A binder to this site faces a mixed chemical problem: exposed hydrophobic side chains on a loop and a helix lie right beside glutamates and arginines, so covering the nonpolar surface also means accommodating the charges around it. The target is a phage head morphogenesis domain-containing protein from Lactobacillus equicursoris, possibly a single domain of it, and the binder is a 112-residue nanobody.

Target sequence: MFNSKRLIRTEAAHLANQAKIDRWKAREVKYYRYVAVLDNRTSRICRSLNEKIFEVAKAQIGKNFPPMHPFCRSVASIFQLIMKIGSQNKHIRGTKEYNDVVKAAHNPDSKRYGMLPSYFTISLEEIAEIVYRESSPEKISQRFFYIDAGKKIGMYSWAKNNKFYTTSRIKVHMAKDGRYHCVPAQPKDWNGDKNG

Starting nanobody: EVQLVESGGGLVQAGGSLRLSCVASGIIKSFKFAAWYRQPPGNERDWVATIQLRNTDYADSVKGRFTVSRDNAKNTLYLQMNSLEPEDTATYYCWDFIFHIWGQGTLVTVSS

Predicted complex (target, then binder):
Amino acid sequence: MFNSKRLIRTEAAHLANQAKIDRWKAREVKYYRYVAVLDNRTSRICRSLNEKIFEVAKAQIGKNFPPMHPFCRSVASIFQLIMKIGSQNKHIRGTKEYNDVVKAAHNPDSKRYGMLPSYFTISLEEIAEIVYRESSPEKISQRFFYIDAGKKIGMYSWAKNNKFYTTSRIKVHMAKDGRYHCVPAQPKDWNGDKNG
Amino acid sequence: EVQLVESGGGLVQAGGSLRLSCVASGIIKSFKFAAWYRQPPGNERDWVATIQLRNTDYADSVKGRFTVSRDNAKNTLYLQMNSLEPEDTATYYCWDFIFHIWGQGTLVTVSS
Repeated sequence: MFNSKRLIRTEAAHLANQAKIDRWKAREVKYYRYVAVLDNRTSRICRSLNEKIFEVAKAQIGKNFPPMHPFCRSVASIFQLIMKIGSQNKHIRGTKEYNDVVKAAHNPDSKRYGMLPSYFTISLEEIAEIVYRESSPEKISQRFFYIDAGKKIGMYSWAKNNKFYTTSRIKVHMAKDGRYHCVPAQPKDWNGDKNG
Repeated sequence: EVQLVESGGGLVQAGGSLRLSCVASGIIKSFKFAAWYRQPPGNERDWVATIQLRNTDYADSVKGRFTVSRDNAKNTLYLQMNSLEPEDTATYYCWDFIFHIWGQGTLVTVSS
């Protein structure tokens, strides 16, 4: 039997979670991760959503945002795309990290010998804005994904000959926690053997 | 021509709070890609917090206690430090990833 205190608490919980969604939208938070408590009491719905990433813009309490049911123990956690600047600098000319990779490429004792780094010709800001705009829950759940920016973004280094080729393609390397870095990727219609 | 100047450091008791500021001059208008680092006495410089466009991130040791923010009108980056612990004692530096420049640093000492 549902009483007035239970109804008021249910309404207050729904309002509080809707306010959280609205606040995340105002902060331009794009994604959240659904986090369930996994034990023998976990509902089928909460179990099925656990660890999935969703768009804040499409959040609906009871469908993809907790609570899914009375006494739901699941939470939604903000999931941010955060560039790993140290890793990213390996592909930005003029940085220490880039220069170190170039040194390693010239060192016969290095695993990277003969492997010159690809590099971006666009800014860190533009790389981050492209990733933000072109990402999706499905893509960012992968270990990596590709973006075609539709314009030249940098120079791809082909390991077989160490020549540089213009490219519009970006490979995005994803960590599970939303950290990422990007590398200029092999161009479309690649035919490196003929450029030999 | 472009300079970063940190301020707001000092001596504080454990459990206390401080707010650090980093004021930029020249062409830096909004701290689009910036970070706070700290160097404990006799140790290497450690990452503390990053601000990247709309997003912020923190080292595990400071999560929930420190908050990075910016005020574009004042061309200033902030680090609000709450619940300070002796291990937070360090010289704190701001860093701009676009211009690859460091500030001079501001000393924070947390006493037990």

Every structure and outcome described here is computed, and none has been measured. Numbering runs sequentially along each chain and follows no antibody scheme.

In the starting model, CDR1 rests on the target helix bearing Leu124, Glu125 and Ala128. CDR2 spans that helix and the loop from Gln80 to Met83, reaching out to Glu28 and Arg179, while CDR3 touches Ile85. Each step modifies the parent sequence, meaning the best design so far, and is compared with it.

The first step is Q52F+L53R+I98R. Binder Gln52 lies against target Met83 and hydrogen-bonds to its backbone, Leu53 rests on target Glu125, Ala128 and Glu129, and Ile98 in CDR3 has no steady partner. Predicted binding is greatly improved, and this becomes the parent sequence. In a shifted pose, Phe52 covers target Ala128, Glu129 and Tyr132, Arg53 forms a salt bridge with Glu129 and leans on Tyr132, and Arg98 meets Glu125. Binder Lys32 moves its salt bridge from Glu125 to Glu129. A ring on the helix and positive charges near its glutamates plausibly both help, though their shares cannot be separated.

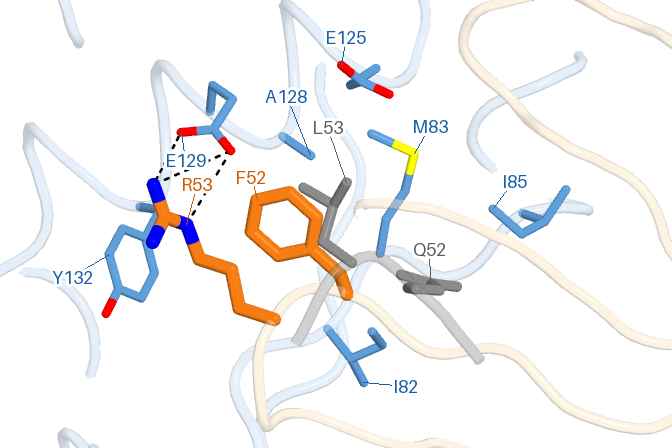
Q52F+L53R near target Met83, Ala128, Glu129 and Tyr132, with old side chains gray, new ones orange and target residues blue. Here and below, any dashes link polar atoms that lie close in one sampled model; the text follows the consensus of the predictions, so the two can differ.

F52Y+R53K revisits the CDR2 ring on the helix and the arginine paired with target Glu129. The modelled interface deteriorates sharply, with no reliable placement of the nanobody. The added hydroxyl, the loss of the guanidinium group or their combination could be responsible.

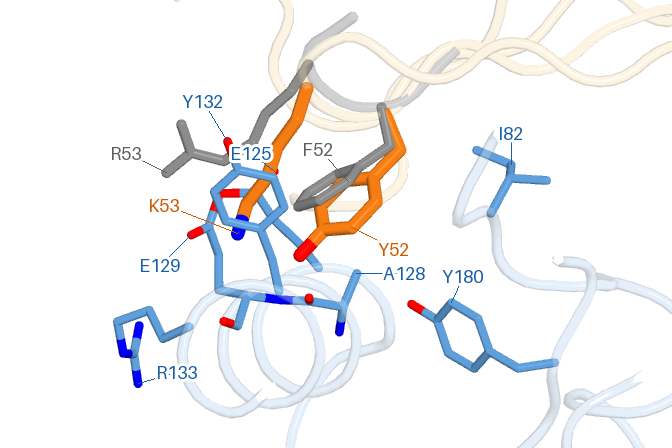
F52Y+R53K overlaid on the parent pose, near target Ala128, Glu129 and Tyr132.

In CDR1, K32R replaces a lysine that lies along target Glu125 and pairs with Glu129. Predicted binding is essentially unchanged, so the lysine stays. Arginine keeps both interactions and also rests against Glu129, suggesting that either long, positive side chain suits this acidic spot.

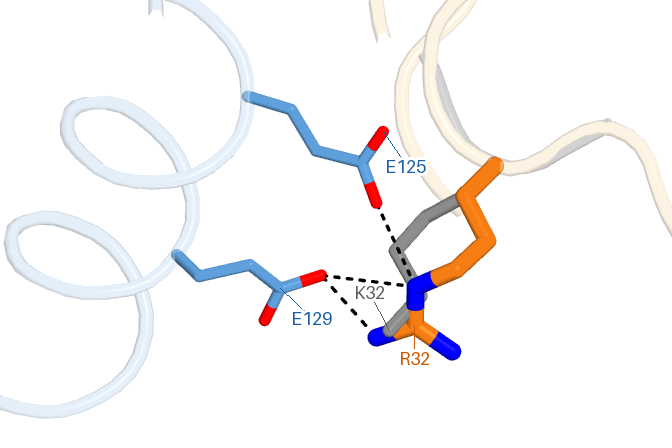
K32R beside target Glu125 and Glu129.

F52L exchanges the ring covering target Ala128, Glu129 and Tyr132 for a branched aliphatic group. This change is predicted to destabilize the complex severely, and no dependable pose emerges. Hydrophobicity alone seems insufficient, probably because leucine lacks the reach and flat face of phenylalanine.

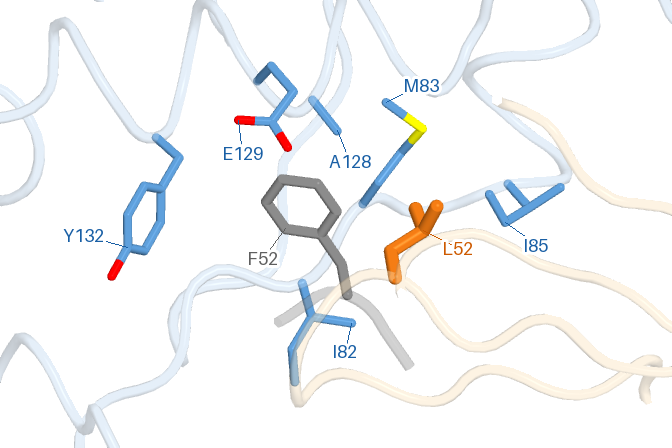
F52L with target Ile82, Ala128, Glu129 and Tyr132.

Next comes I51V+R53S+R98Y. Binder Ile51 only grazes target Ile82, whereas Arg53 engages Glu129 and Tyr132, and Arg98 lies against Glu125. Predicted binding is greatly reduced, leaving the binding mode uncertain. Withdrawing two positive charges from an acidic helix is a likelier cause than trimming Ile51, but no change is isolated.

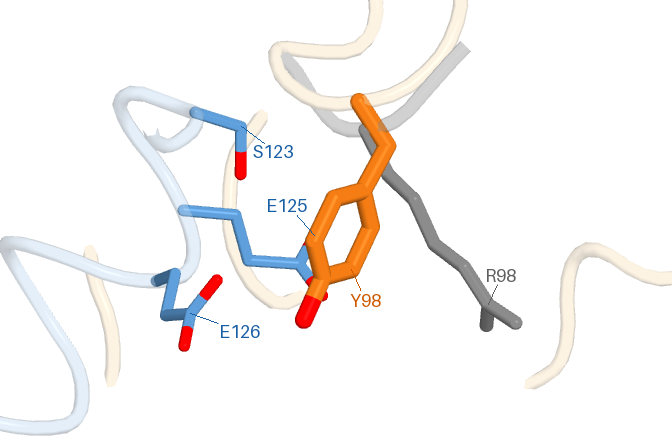
R98Y overlaid on the parent pose, near target Ser123, Glu125 and Glu126.

K32Q puts a neutral amide in place of the lysine beside target Glu125 and Glu129. It is predicted to impair binding heavily, and the nanobody finds no convincing position. Since arginine is tolerated here and glutamine is not, positive charge appears to be what position 32 supplies.

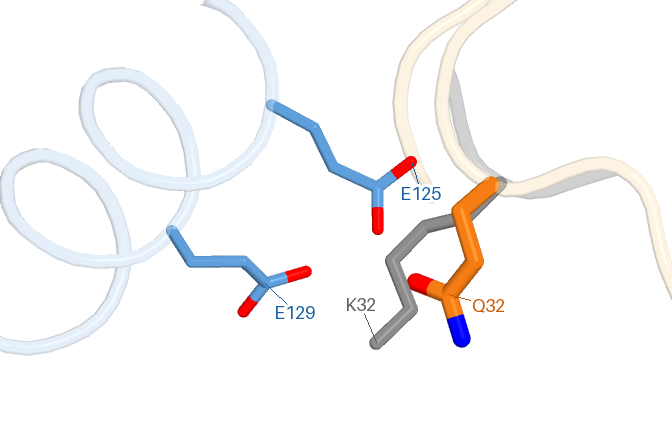
K32Q overlaid on the parent pose, with target Glu125 and Glu129.

N55W+T56Y alters the part of CDR2 facing the target loop. Binder Asn55 touches Leu81 and Ile82 and hydrogen-bonds to the Leu81 backbone, while the backbone of Thr56 bonds to target Gln80. The modelled interface deteriorates badly and has no settled geometry. Two large aromatic groups may be more than this close approach can accommodate.

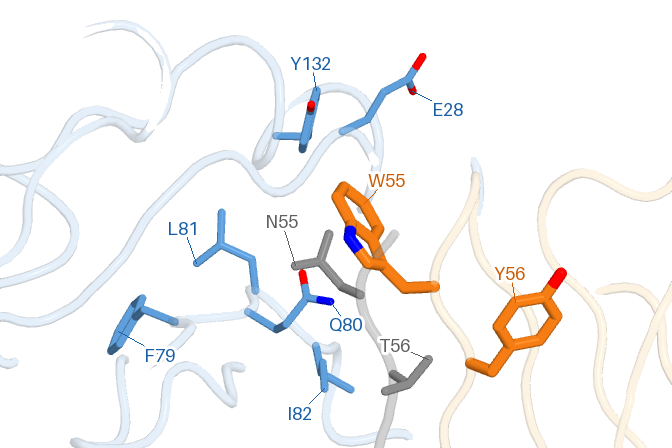
N55W+T56Y beside target Gln80, Leu81 and Ile82.

The following step is F33Y+R54L+Y58L. Binder Phe33 nestles among target Met83, Ile85, Leu124, Glu125 and Ala128. Arg54 touches target Glu28 and bonds to the Arg27 backbone, and the Tyr58 backbone bonds to target Arg179. Predicted binding is reduced. The pose shifts, with Tyr33 leaving the hydrophobic trio of Met83, Ile85 and Leu124 and hydrogen-bonding to Glu129. Leu54 rests on Arg27 and Glu28 without the hydrogen bond, and Leu58 has no steady partner. Lost nonpolar burial and lost hydrogen bonds may both contribute.

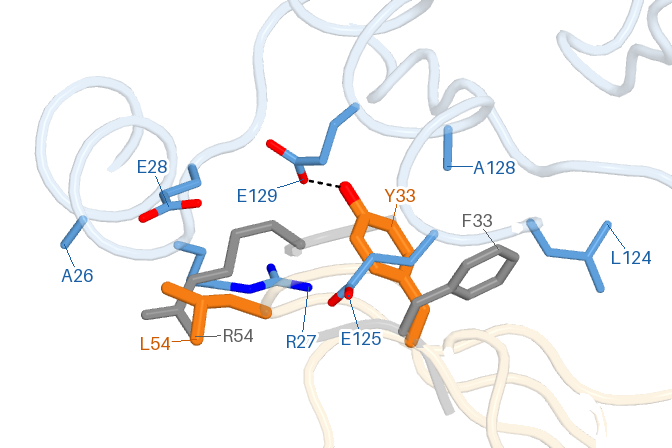
F33Y+R54L with target Arg27, Glu28, Leu124 and Glu129.

D57G removes the CDR2 side chain that touches target Ile82 and forms a salt bridge with Arg179. The change is predicted to destabilize the complex greatly, and no trustworthy pose remains. The missing charge pair is the simplest explanation, although glycine may also loosen the backbone.

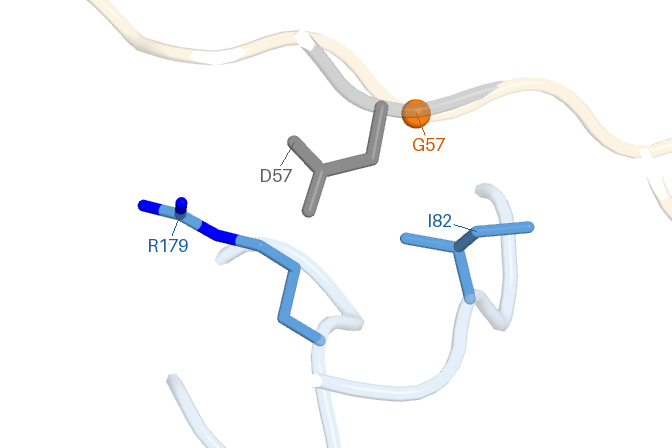
D57G beside target Ile82 and Arg179.

F33Y+F52Y adds a hydroxyl to each of two binder rings, one by target Met83, Ile85 and Leu124, the other by Ala128 and Tyr132. Predicted binding is much reduced, with the nanobody's placement unresolved. Burying a hydroxyl is costly unless it finds a partner, and satisfying both at once may be difficult.

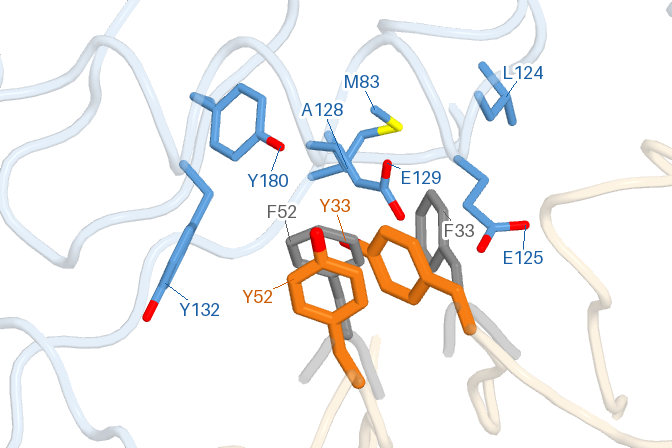
F33Y+F52Y among target Met83, Leu124, Ala128 and Tyr132.

Y58R changes a CDR2 residue that bonds to target Arg179 through its backbone. Predicted binding is about the same, and the parent sequence keeps tyrosine. The hydrogen bond survives, as expected of a main-chain contact. Binder Lys63 also ceases to sit near the like charge of Arg179, without evident benefit.

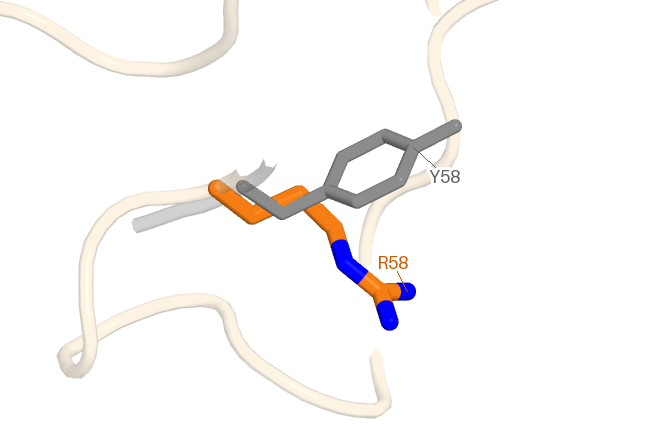
Y58R, with no target residue close enough to be drawn.

F52Q+N55I+R98L replaces the ring on the target helix, the asparagine bonded to target Leu81 and the arginine on target Glu125. The modelled interface deteriorates greatly. Gln52 returns to the Met83 backbone, Ile55 lies against Gln80 and Ile82, and Leu98 only brushes Ser123 and Glu125. Losing the ring fits the F52L result, though the other changes may add to the cost.

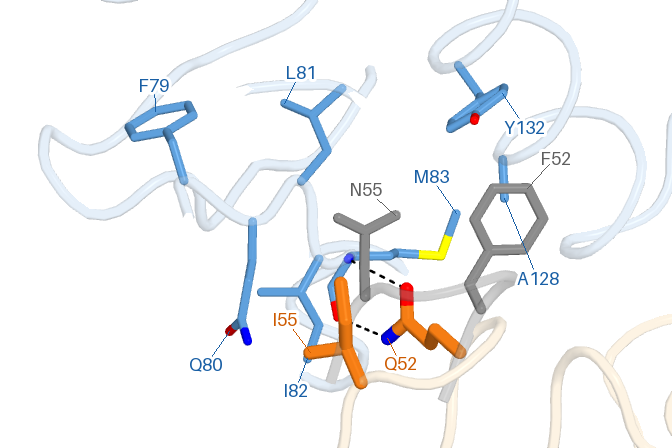
F52Q+N55I with target Gln80, Ile82, Met83 and Tyr132.

F52Y+N55T+H100R varies the same two CDR2 positions, on the helix and the loop, along with CDR3 His100, which has no steady target contact. Overall, predicted binding is unchanged, and none of these changes is kept. Tyr52 hydrogen-bonds to target Glu129 and the backbone of Ala128 and Glu129, Thr55 to Gln80, and Arg100 to the Arg93 backbone. Binder Arg54 and Thr56 lose hydrogen bonds, so gains and losses may cancel. Tyrosine can thus fit at 52 in some settings, perhaps when its hydroxyl is satisfied.

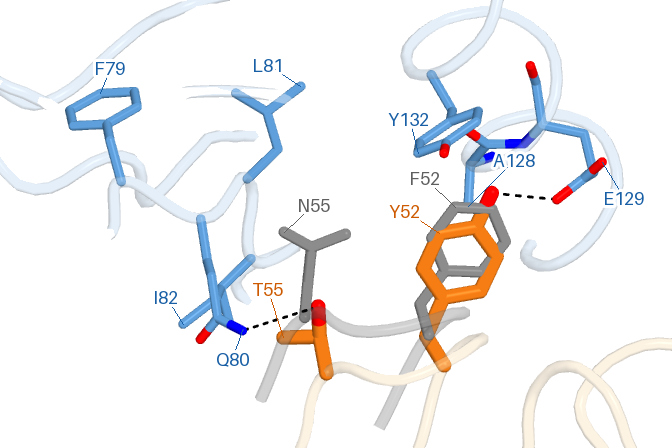
F52Y+N55T near target Gln80, Ile82, Ala128 and Glu129.

N55I+H100R again replaces the asparagine on the target's Leu81 backbone and the unengaged histidine. The pair is predicted to stabilize the complex and enters the parent sequence. Ile55 rests on target Gln80 and Ile82, and Arg100 bonds to the Arg93 backbone. Nonpolar contact with the loop and a new CDR3 anchor apparently outweigh the losses, which include the salt bridge of binder Lys32 and the hydrogen bond of Thr56. Neither change can be credited alone.

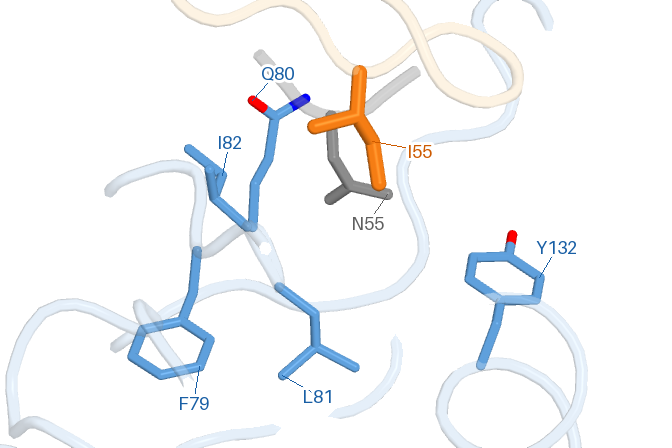
N55I beside target Gln80, Leu81, Ile82 and Tyr132.

F31L alters a CDR1 residue with no lasting contact to the target. The modelled interface improves, and the change is carried forward. Leu31 makes no steady contact either, so its own contacts do not explain the gain. Neighbouring Lys32 regains its salt bridge with target Glu129, which may reflect a better-seated CDR1.

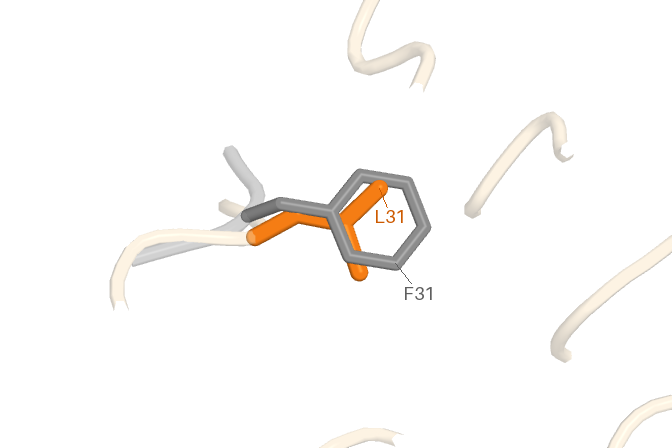
F31L, with no target residue near enough to be shown.

R54E+F97L changes an arginine now paired with target Glu28 and touching Arg27, together with a CDR3 ring lying on target Ile85 and Leu124. Predicted binding is sharply reduced, and the model offers no credible pose. Repulsion from Glu28 and thinner hydrophobic cover are both plausible causes.

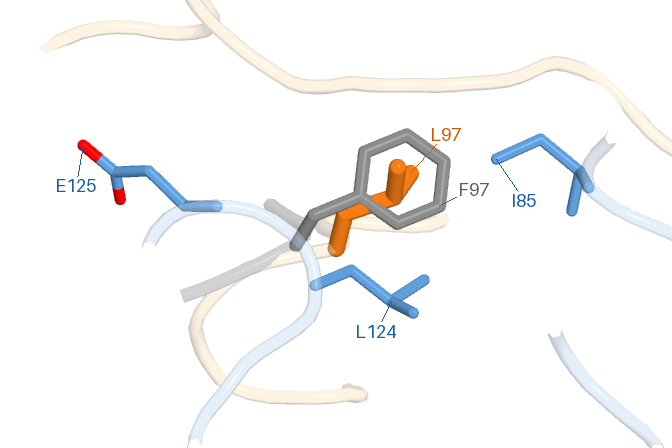
F97L with target Ile85, Leu124 and Glu125.

R54D+F97L+R98L replaces those same residues plus binder Arg98, which now forms a salt bridge with target Glu125. The combination is predicted to impair binding severely, again without a defined pose. A less positive binder probably suits these glutamates poorly, but both steps contain F97L, so charge and ring loss remain entangled.

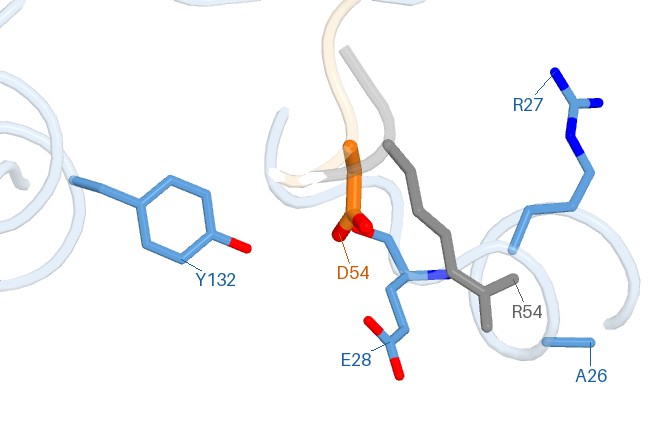
R54D overlaid on the parent pose, near target Arg27, Glu28 and Tyr132.

K32R+F33Y+R53K swaps both basic residues paired with target Glu129 and modifies the ring by Met83, Ile85 and Leu124. Predicted binding is reduced, so the parent sequence stands. Arg32 and Lys53 keep their salt bridges, while Tyr33 loses touch with Ile85. Because K32R was neutral earlier, suspicion falls on the hydroxyl at 33 or the lysine at 53.

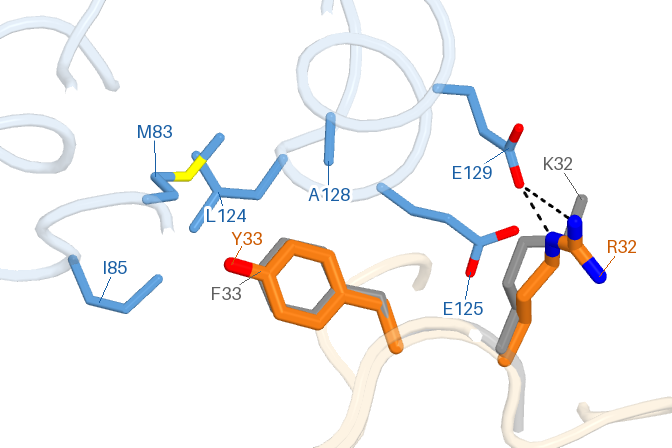
K32R+F33Y among target Met83, Ile85, Leu124, Glu125 and Glu129.

The best design overall carries F31L+Q52F+L53R+N55I+I98R+H100R. Its predicted binding is greatly improved over the start, and its interface is modelled with confidence.

Final nanobody: EVQLVESGGGLVQAGGSLRLSCVASGIIKSLKFAAWYRQPPGNERDWVATIFRRITDYADSVKGRFTVSRDNAKNTLYLQMNSLEPEDTATYYCWDFRFRIWGQGTLVTVSS

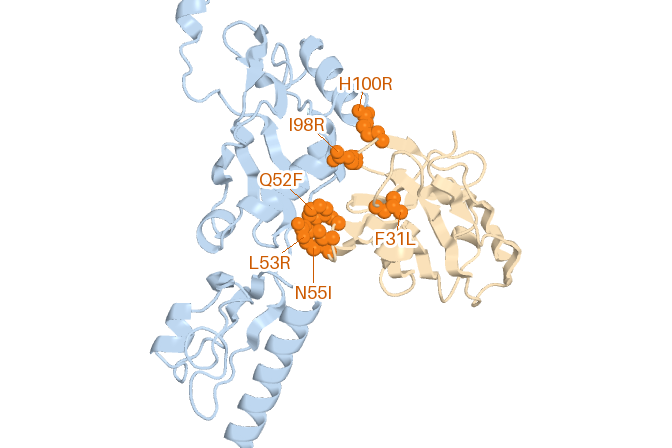
The whole final complex, with the target pale blue, the binder pale orange and side chains that differ from the start as orange spheres.

For this target, the predictions favor an aromatic centre surrounded by matched charges. Binder Phe33 and Phe97 cover the hydrophobic patch around target Ile85 and Leu124, Phe52 lies on Ala128, Glu129 and Tyr132, and Ile55 extends the cover to Gln80 and Ile82. Around them, the models prefer lysine or arginine at 32 and arginines at 53, 54 and 98, facing target Glu125, Glu129 and Glu28, with Asp57 opposite target Arg179. Arg100 adds a backbone hydrogen bond, Leu31 seems to help indirectly, and position 58 tolerates arginine.

The clearest things to avoid, each supported by a single change, are neutralizing Lys32, replacing the ring at 52 with leucine and removing the Asp57 side chain. Tyrosine at 33, acids at 54, large aromatics at 55 and 56, leucine at 97 and uncharged residues at 53 or 98 also appear only in designs with weaker predicted binding, but always alongside other changes, so their individual costs remain uncertain.